# Mutating a minibinder against an Ancylobacter lytic transglycosylase domain-containing protein

Target sequence: MIASTVALGANCASANSNNLKSREIDAPSSREQLAKIVDREAKTNGVPVALARAVVRIESNWKTHLTGRAGEVGLMQIKHQTARGQGYGGTRAALYDPETNIKWGMRYLAGAYRLAGGDTCGTVMRYQGGHGARRMSATARTYCSKARTLMASN

Starting minibinder, 65 residues: MTAEEAERIAERLIEEARERIRRSKGKSPQAMKDRKLIGKLESVLYIEDPEDKVKYLLYILAQME

Structure prediction before any mutation:
């Protein structure tokens, strides 16, 4: 299925006014702040930073508010049930919080990473399909190809 | 609480936080907390599921005490 491009109206009037170089220097972007959280949690959990960032990019494209069709939440698209299996005691809604989402999503990714012996494709296969996944589905192969490309570009 | 009410509350709290940042000229420790708060409240505006929107706002409010 080719993803359709959804035009959300003609809201293009202000794109040319974003020459705020001094503001970029004085204030970090939200993406930059989110990346700092990802890097810290990846290091804490023994996951390569490049892999963690690739997973966030693939799962949500850094959108904190995203809800997946199966109830996946936020930056790492973690399900409440999955987070609970990692020891999370909070509500599903609290997983929209960036620090909470990354903490519990990274724990799950770290488990997948350990089970895969540090192999990128084995890691993302288990992140996407569950820690018990043993076969590279077409979806998992696509995920791995994207992850390798993103990691090579970082 | 309805999703529409949650959005109105979030918008008001965003504006209040922006005003606090302006008054402190962006340099106070509270300004850093307010920038993070604004980011969370903006997620409330963009969450599509009405129940999730309301519950996340309530979570944020509980953190603010």
């Amino acid at each position: 299925m080719i993803a359709s491009t959804v035009a959300l109206g003609a809201n293009c009037a202000s794109a040319n006014s974003n020459n705020l170089k001094s503001r970029e220097i004085d204030a970090p972007s939200s993406r930059e702040q989110l990346a700092k959280i990802v890097d810290r949690e990846a290091k804490t959990n023994g996951v390569p930073v490049a892999l963690a960032r690739a997973v966030v990019r693939i799962e949500s494209n850094w959108k904190t508010h995203l809800t997946g069709r199966a109830g996946e939440v936020g930056l790492m698209q973690i399900k409440h049930q999955t987070a609970r299996g990692q020891g999370y005691g909070g509500t599903r809604a609290a997983l929209y919080d960036p620090e909470t989402n990354i903490k519990w999503g990274m724990r799950y990714l770290a488990g997948a990473y350990r089970l895969a012996g540090g192999d990128t494709c084995g890691t993302v296969m288990r992140y996407q399909g569950g820690h018990g996944a043993r076969r590279m589905s077409a979806t998992a192969r696509t995920y791995c190809s994207k992850a390798r490309t993103l990691m090579a570009s970082n | 609480m309805t999703a529409e009410e949650a959005e109105r509350i979030a918008e008001r709290l965003i504006e209040e936080a922006r005003e606090r940042i302006r008054r402190s000229k962006g340099k106070s420790p509270q300004a850093m907390k307010d920038r993070k708060l604004i980011g969370k409240l903006e997620s409330v505006l963009y969450i599509e599921d009405p129940e999730d929107k309301v519950k996340y706002l309530l979570y944020i409010l509980a953190q603010m005490e």

The binder's second and third helices met the target around Thr64, His65 and the stretch from Arg92 to Asp97. Binder Ser43, Tyr46 and Ile47 lay against target His65, while binder Asp52, Tyr56 and Tyr59 followed the stretch, and binder Lys40 paired with target Asp97.

Every structure and binding outcome here was computed, not measured. Each mutant was made from and compared with the best design so far, called the reference.

## D52Y

D52Y ranked far worse. Binder Asp52 had formed a salt bridge with target Arg92 and a hydrogen bond with target Tyr96. The mutant could not be placed reliably, perhaps because a bulky, neutral ring could neither fit there nor pair with the arginine.

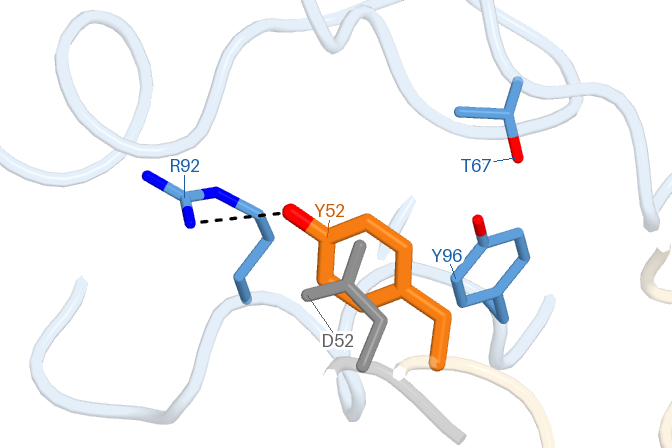
D52Y near target Arg92 and Tyr96, with the old side chain in gray, the new one in orange and target residues in blue. Only one of the repeated predictions is pictured each time, with dashes for its possible hydrogen bonds; the text counts only contacts that most of the models share.

## K40I/D52K

K40I/D52K was predicted to impair binding severely, and its placement was uncertain. Isoleucine removed the charge that paired with target Asp97, while lysine put a positive charge where the binder had faced target Arg92. Either could have been responsible.

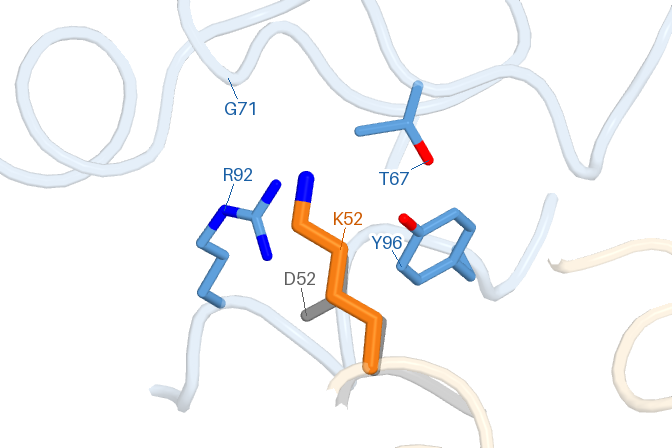
D52K overlaid on the reference pose, near target Arg92 and Tyr96.

## Y56L/Y59G

Y56L/Y59G ranked far below the reference and gave no dependable complex. Binder Tyr56 had rested on target Tyr96 and Asp97, and binder Tyr59 on target Ala94 and Asp97. Losing both rings probably removed much of the packing surface, and glycine may also have loosened the helix.

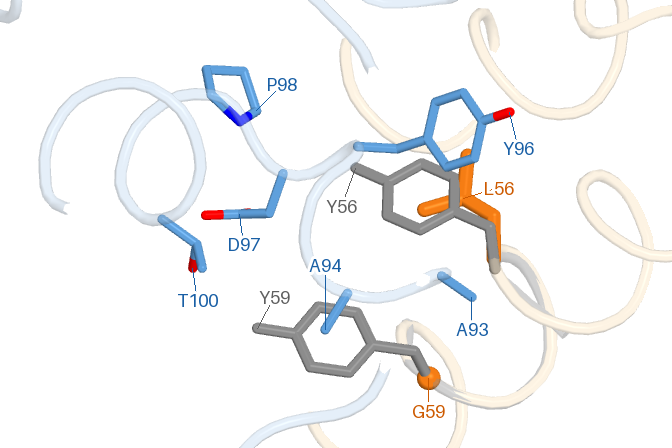
Y56L/Y59G overlaid on the reference pose, near target Ala94, Tyr96 and Asp97.

## G39I

G39I was predicted to improve binding greatly and became the reference. Gly39, in the binder's second helix, had made no consistent target contact. Isoleucine reached target Ser30 and Gln33, and the binder shifted. The nonpolar side chain probably filled empty space, extending the interface to another target helix.

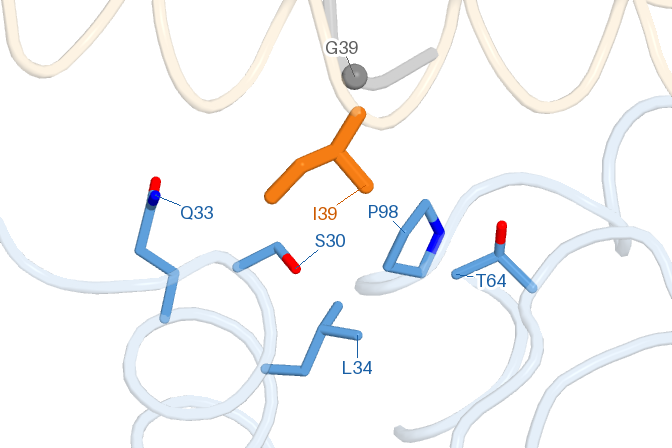
G39I with target Ser30, Gln33 and Leu34.

## K40E/Y56N

The K40E/Y56N mutant ranked much worse, with no trustworthy placement. Glutamate would be expected to repel target Asp97, the former partner of binder Lys40. Small, polar asparagine also replaced a ring that had covered target Ala93, Tyr96 and Asp97. The two effects could not be separated.

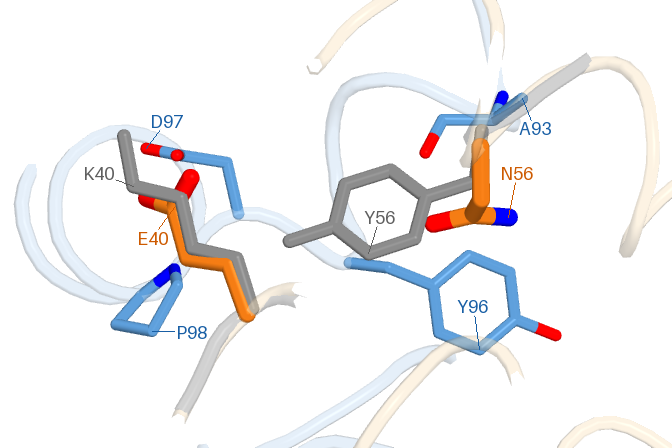
K40E/Y56N overlaid on the reference pose, near target Tyr96 and Asp97.

## I47T/D52E

For I47T/D52E, predicted binding fell sharply and the arrangement of the complex was unresolved. Ile47, in a binder loop, had packed against target His65 and Tyr96, and threonine offered less nonpolar surface. Glutamate kept the charge facing target Arg92 but lengthened the side chain.

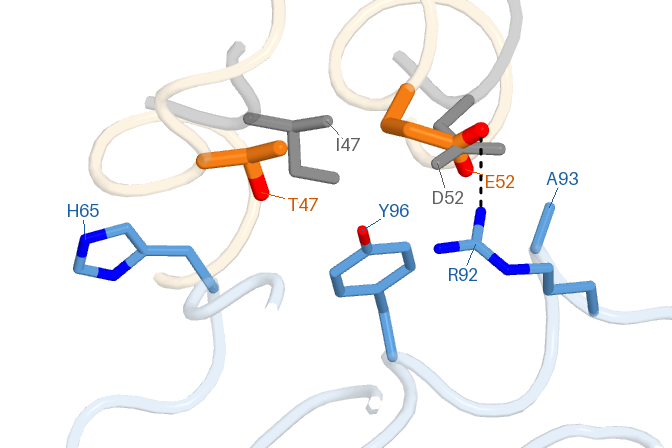
I47T/D52E near target His65, Arg92 and Tyr96.

## I39G/Y46F

I39G/Y46F ranked far worse. Binder residue 39 lost target Ser30 and Gln33, and the pose moved, while binder Phe46 still lay against target His65 as tyrosine had. Undoing G39I was the likelier cause, although the missing hydroxyl was not tested separately.

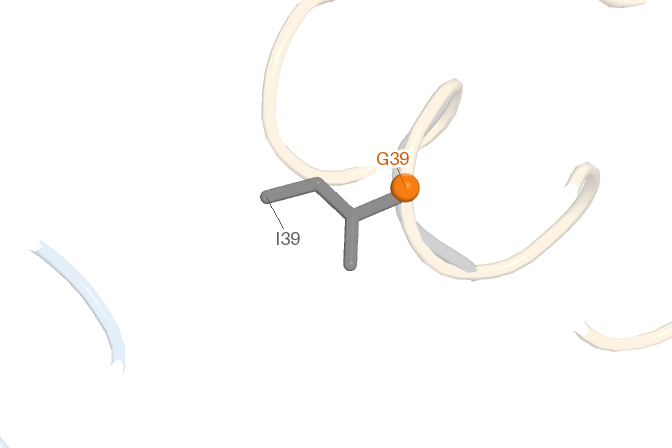
I39G with the old binder overlaid on the new pose and no target residue close enough to draw.

## Y56L

Y56L alone was predicted to impair binding heavily. Leucine still touched target Tyr96 and Asp97 but no longer Ala93. Binder Ser43 lost its packing on target His65, and binder Asp52 its hydrogen bond to target Tyr96. New salt bridges from binder Lys36 and Lys40 to target Glu99, and packing of binder Lys55 on target Ala93, apparently did not compensate in this reference.

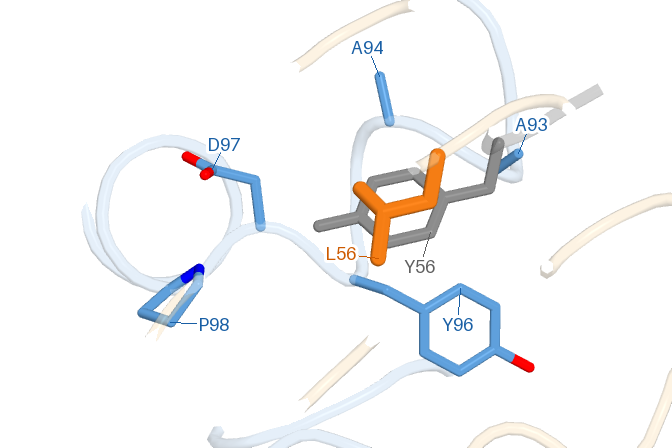
Y56L with target Ala93, Tyr96 and Asp97.

## Y59K

Y59K also ranked much worse. In the binder's third helix, lysine kept the contact with target Ala94 but lost Asp97, forming no salt bridge despite the opposite charge. This suggested that the site needed the broad tyrosine ring more than a positive charge.

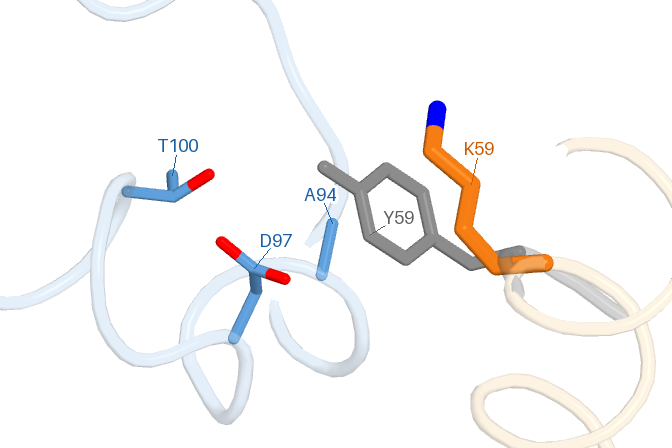
Y59K near target Ala94, Asp97 and Thr100.

## E42Q

E42Q left the ranking essentially unchanged and was not kept. Neither glutamate nor glutamine at this position in the binder's second helix engaged the target consistently, so the charge appeared to matter little.

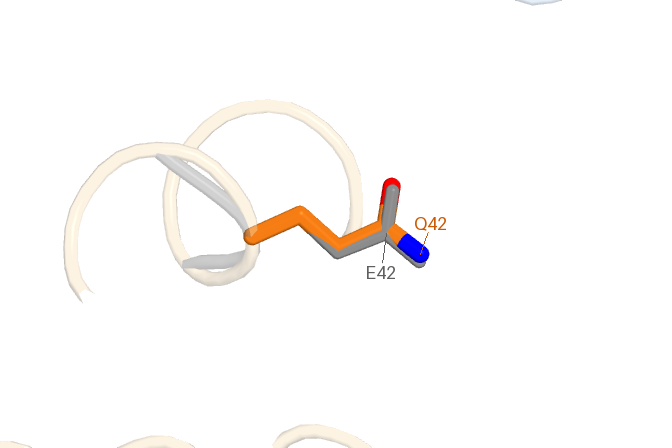
E42Q with the old binder overlaid on the new pose and no target residue close enough to draw.

## K40L/Y59N

With K40L/Y59N, predicted binding was far weaker and no credible pose emerged. Leucine could not form the salt bridge to target Asp97, and asparagine offered little surface for target Ala94 and Asp97. Both changes thus took partners from the same aspartate.

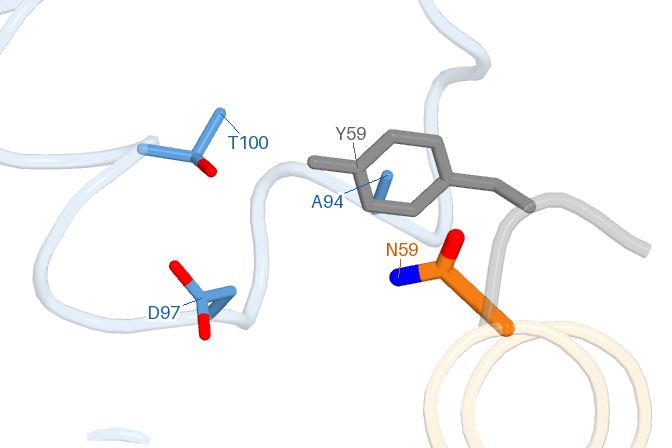
Y59N near target Ala94, Asp97 and Thr100.

## D52E/Y59M

D52E/Y59M ranked well below the reference, a large loss. The binder shifted, with its Glu52 still paired to target Arg92 but no longer touching target Tyr96. Binder Met59, like lysine before it, reached target Ala94 but not Asp97, again suggesting that a flexible chain was a poor substitute for the ring.

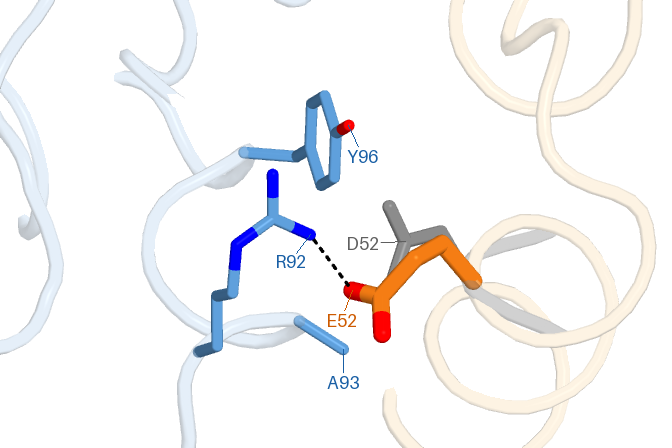
D52E with target Arg92, Ala93 and Tyr96.

## D52E

D52E alone ranked about level with the reference and was not adopted. Glutamate kept the salt bridge to target Arg92 and gave up target Tyr96. Elsewhere, binder Tyr56 hydrogen-bonded to the backbone of target Tyr96, binder Tyr59 hydrogen-bonded to target Asp97, and binder Lys40 reached target Pro98. This tolerance implicated I47T and Y59M in the earlier pairs, though combined effects remained possible.

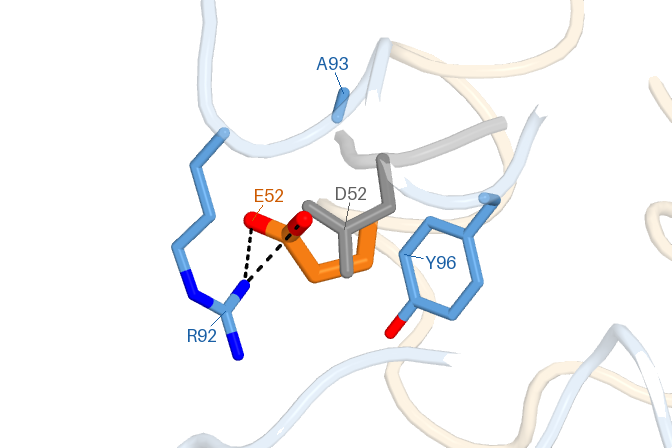
D52E beside target Arg92, Ala93 and Tyr96.

## S43A/I47Y

S43A/I47Y was predicted to impair binding badly, leaving the binder's position in doubt. Alanine lacked the hydroxyl with which binder Ser43 had hydrogen-bonded to target Thr64. Tyrosine may also have been too large for the space binder Ile47 occupied against target His65 and Tyr96.

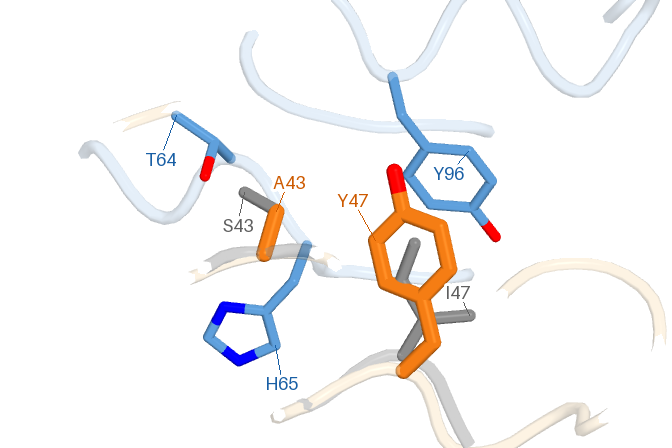
S43A/I47Y overlaid on the reference pose, near target Thr64, His65 and Tyr96.

## M32S/S43T

M32S/S43T ranked better and became the reference. Binder Thr43 kept serine's hydrogen bond to target Thr64 and contact with His65, and added packing on Thr64 and Tyr96. Binder Met32 had only grazed target Pro28 and Gln33, and serine there made no lasting contact. As the pose shifted, binder Tyr56 gained a hydrogen bond to target Asp97. Threonine's extra methyl was a plausible cause, but neither change was tested alone.

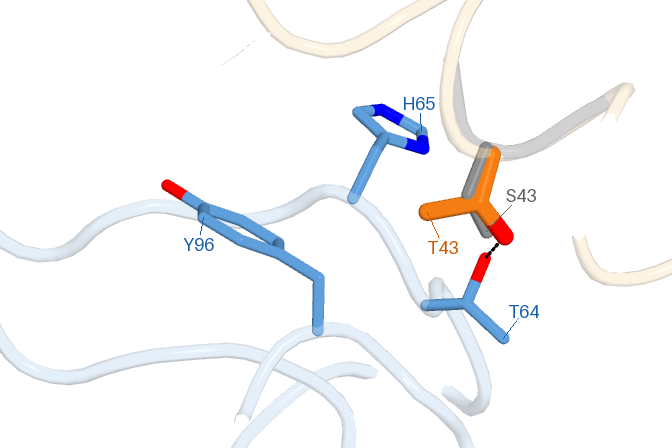
S43T with the old binder overlaid on the new pose, near target Thr64, His65 and Tyr96.

## I47Y/K55S

I47Y/K55S ranked far worse, and the complex could not be modelled with confidence. Binder Lys55 had only brushed target Ala93, whereas binder Ile47 had sat against target His65 and Tyr96. A second large loss involving I47Y pointed to crowding by the ring, without isolating it.

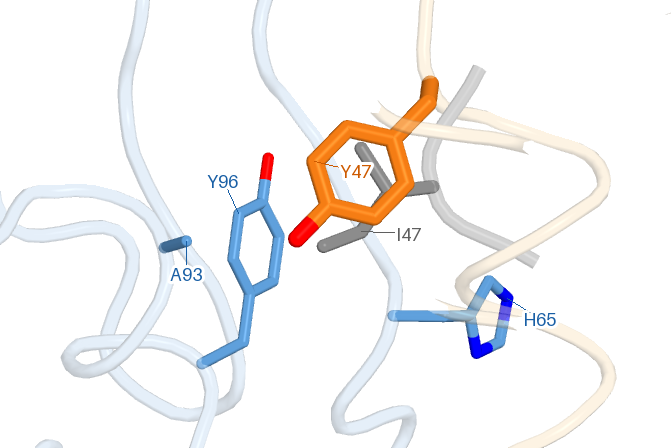
I47Y near target His65, Ala93 and Tyr96.

## Y46L/Y56L

Y46L/Y56L was predicted to improve binding and became the reference. Binder Leu46 kept target His65 and added Glu24. Binder Leu56 kept target Tyr96 and Asp97 but lost Ala93 and the hydrogen bond to Asp97. In the shifted pose, binder Arg35 met target Gln33, and binder Lys40 gained packing and a salt bridge with target Glu99. Binder Thr43 left target Tyr96, binder Ile47 left target His65, and binder Asp52 lost its hydrogen bond to target Tyr96.

Y56L alone had ranked far worse despite also gaining that salt bridge, so the contacts did not fully explain the reversal. Leu46, the intervening M32S/S43T, or both may have allowed a pose that suited the smaller side chain.

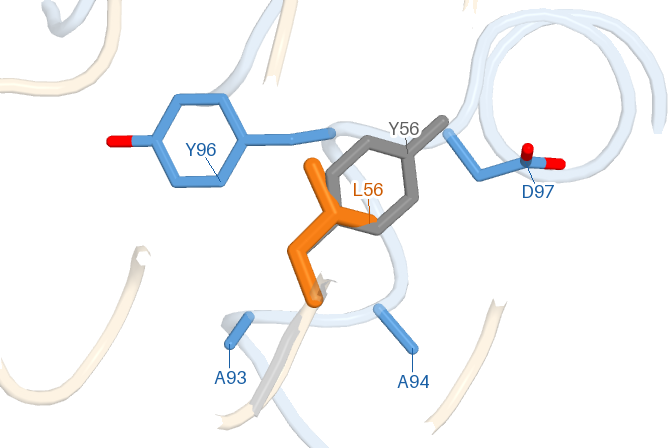
Y56L with the old binder overlaid on the new pose, near target Ala93, Tyr96 and Asp97.

## R8A

R8A made no appreciable difference to predicted binding and was not retained. This position in the binder's first helix had no regular contact with the target as either arginine or alanine.

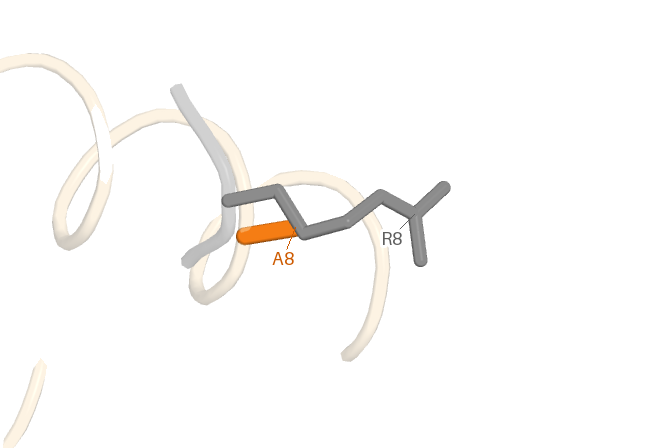
R8A, with no target residue close enough to draw.

## I39V/I60V

I39V/I60V ranked about the same, so the reference stood. Binder Val39 kept isoleucine's contacts with target Ser30, Gln33 and Leu34 and added Pro98, while binder residue 60 still only skimmed target Asp97. The pose moved: binder Glu42 hydrogen-bonded to target Ser30, binder Ile47 regained target His65, and binder Thr43 traded His65 for target Tyr96. A smaller branched side chain seemed sufficient at position 39.

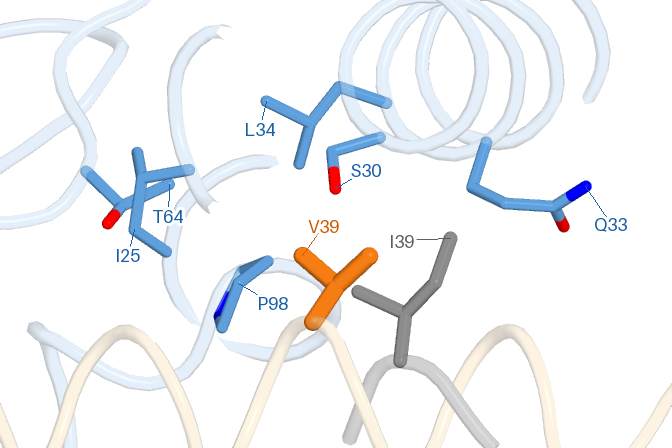
I39V with target Ser30, Gln33, Leu34 and Pro98.

## The resulting design

The best design carried M32S/G39I/S43T/Y46L/Y56L and ranked far better than the start, with a confidently predicted interface.

Final sequence: MTAEEAERIAERLIEEARERIRRSKGKSPQASKDRKLIIKLETVLLIEDPEDKVKLLLYILAQME

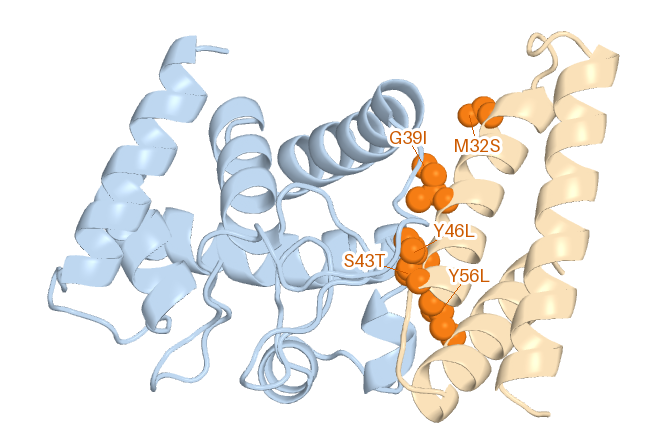
The final complex, with the target in pale blue, the binder in pale orange and side chains that differ from the start as orange spheres.

## What this target wants from a binder

The predictions favored a branched nonpolar residue at binder position 39, against target Ser30, Gln33 and Leu34. Isoleucine there gave the only large gain. Around target Thr64, His65 and Tyr96, they favored a small hydroxyl-bearing residue at binder position 43, threonine in the best design, and isoleucine at 47. They also favored an acid at binder position 52 facing target Arg92, lysine at 40 facing target Asp97 and Glu99, and tyrosine at 59 over target Ala94 and Asp97. Support for positions 40, 43 and 47 came only from paired changes.

Binder positions 46 and 56 supplied packing against target His65 and Tyr96, respectively, but the choice depended on context: leucine at 56 was favored only alongside Leu46 and M32S/S43T. The predictions argued against glycine at 39, loss of the acid at 52 or the ring at 59, and, less directly, loss of the positive charge at 40 or an aromatic or polar residue at 47.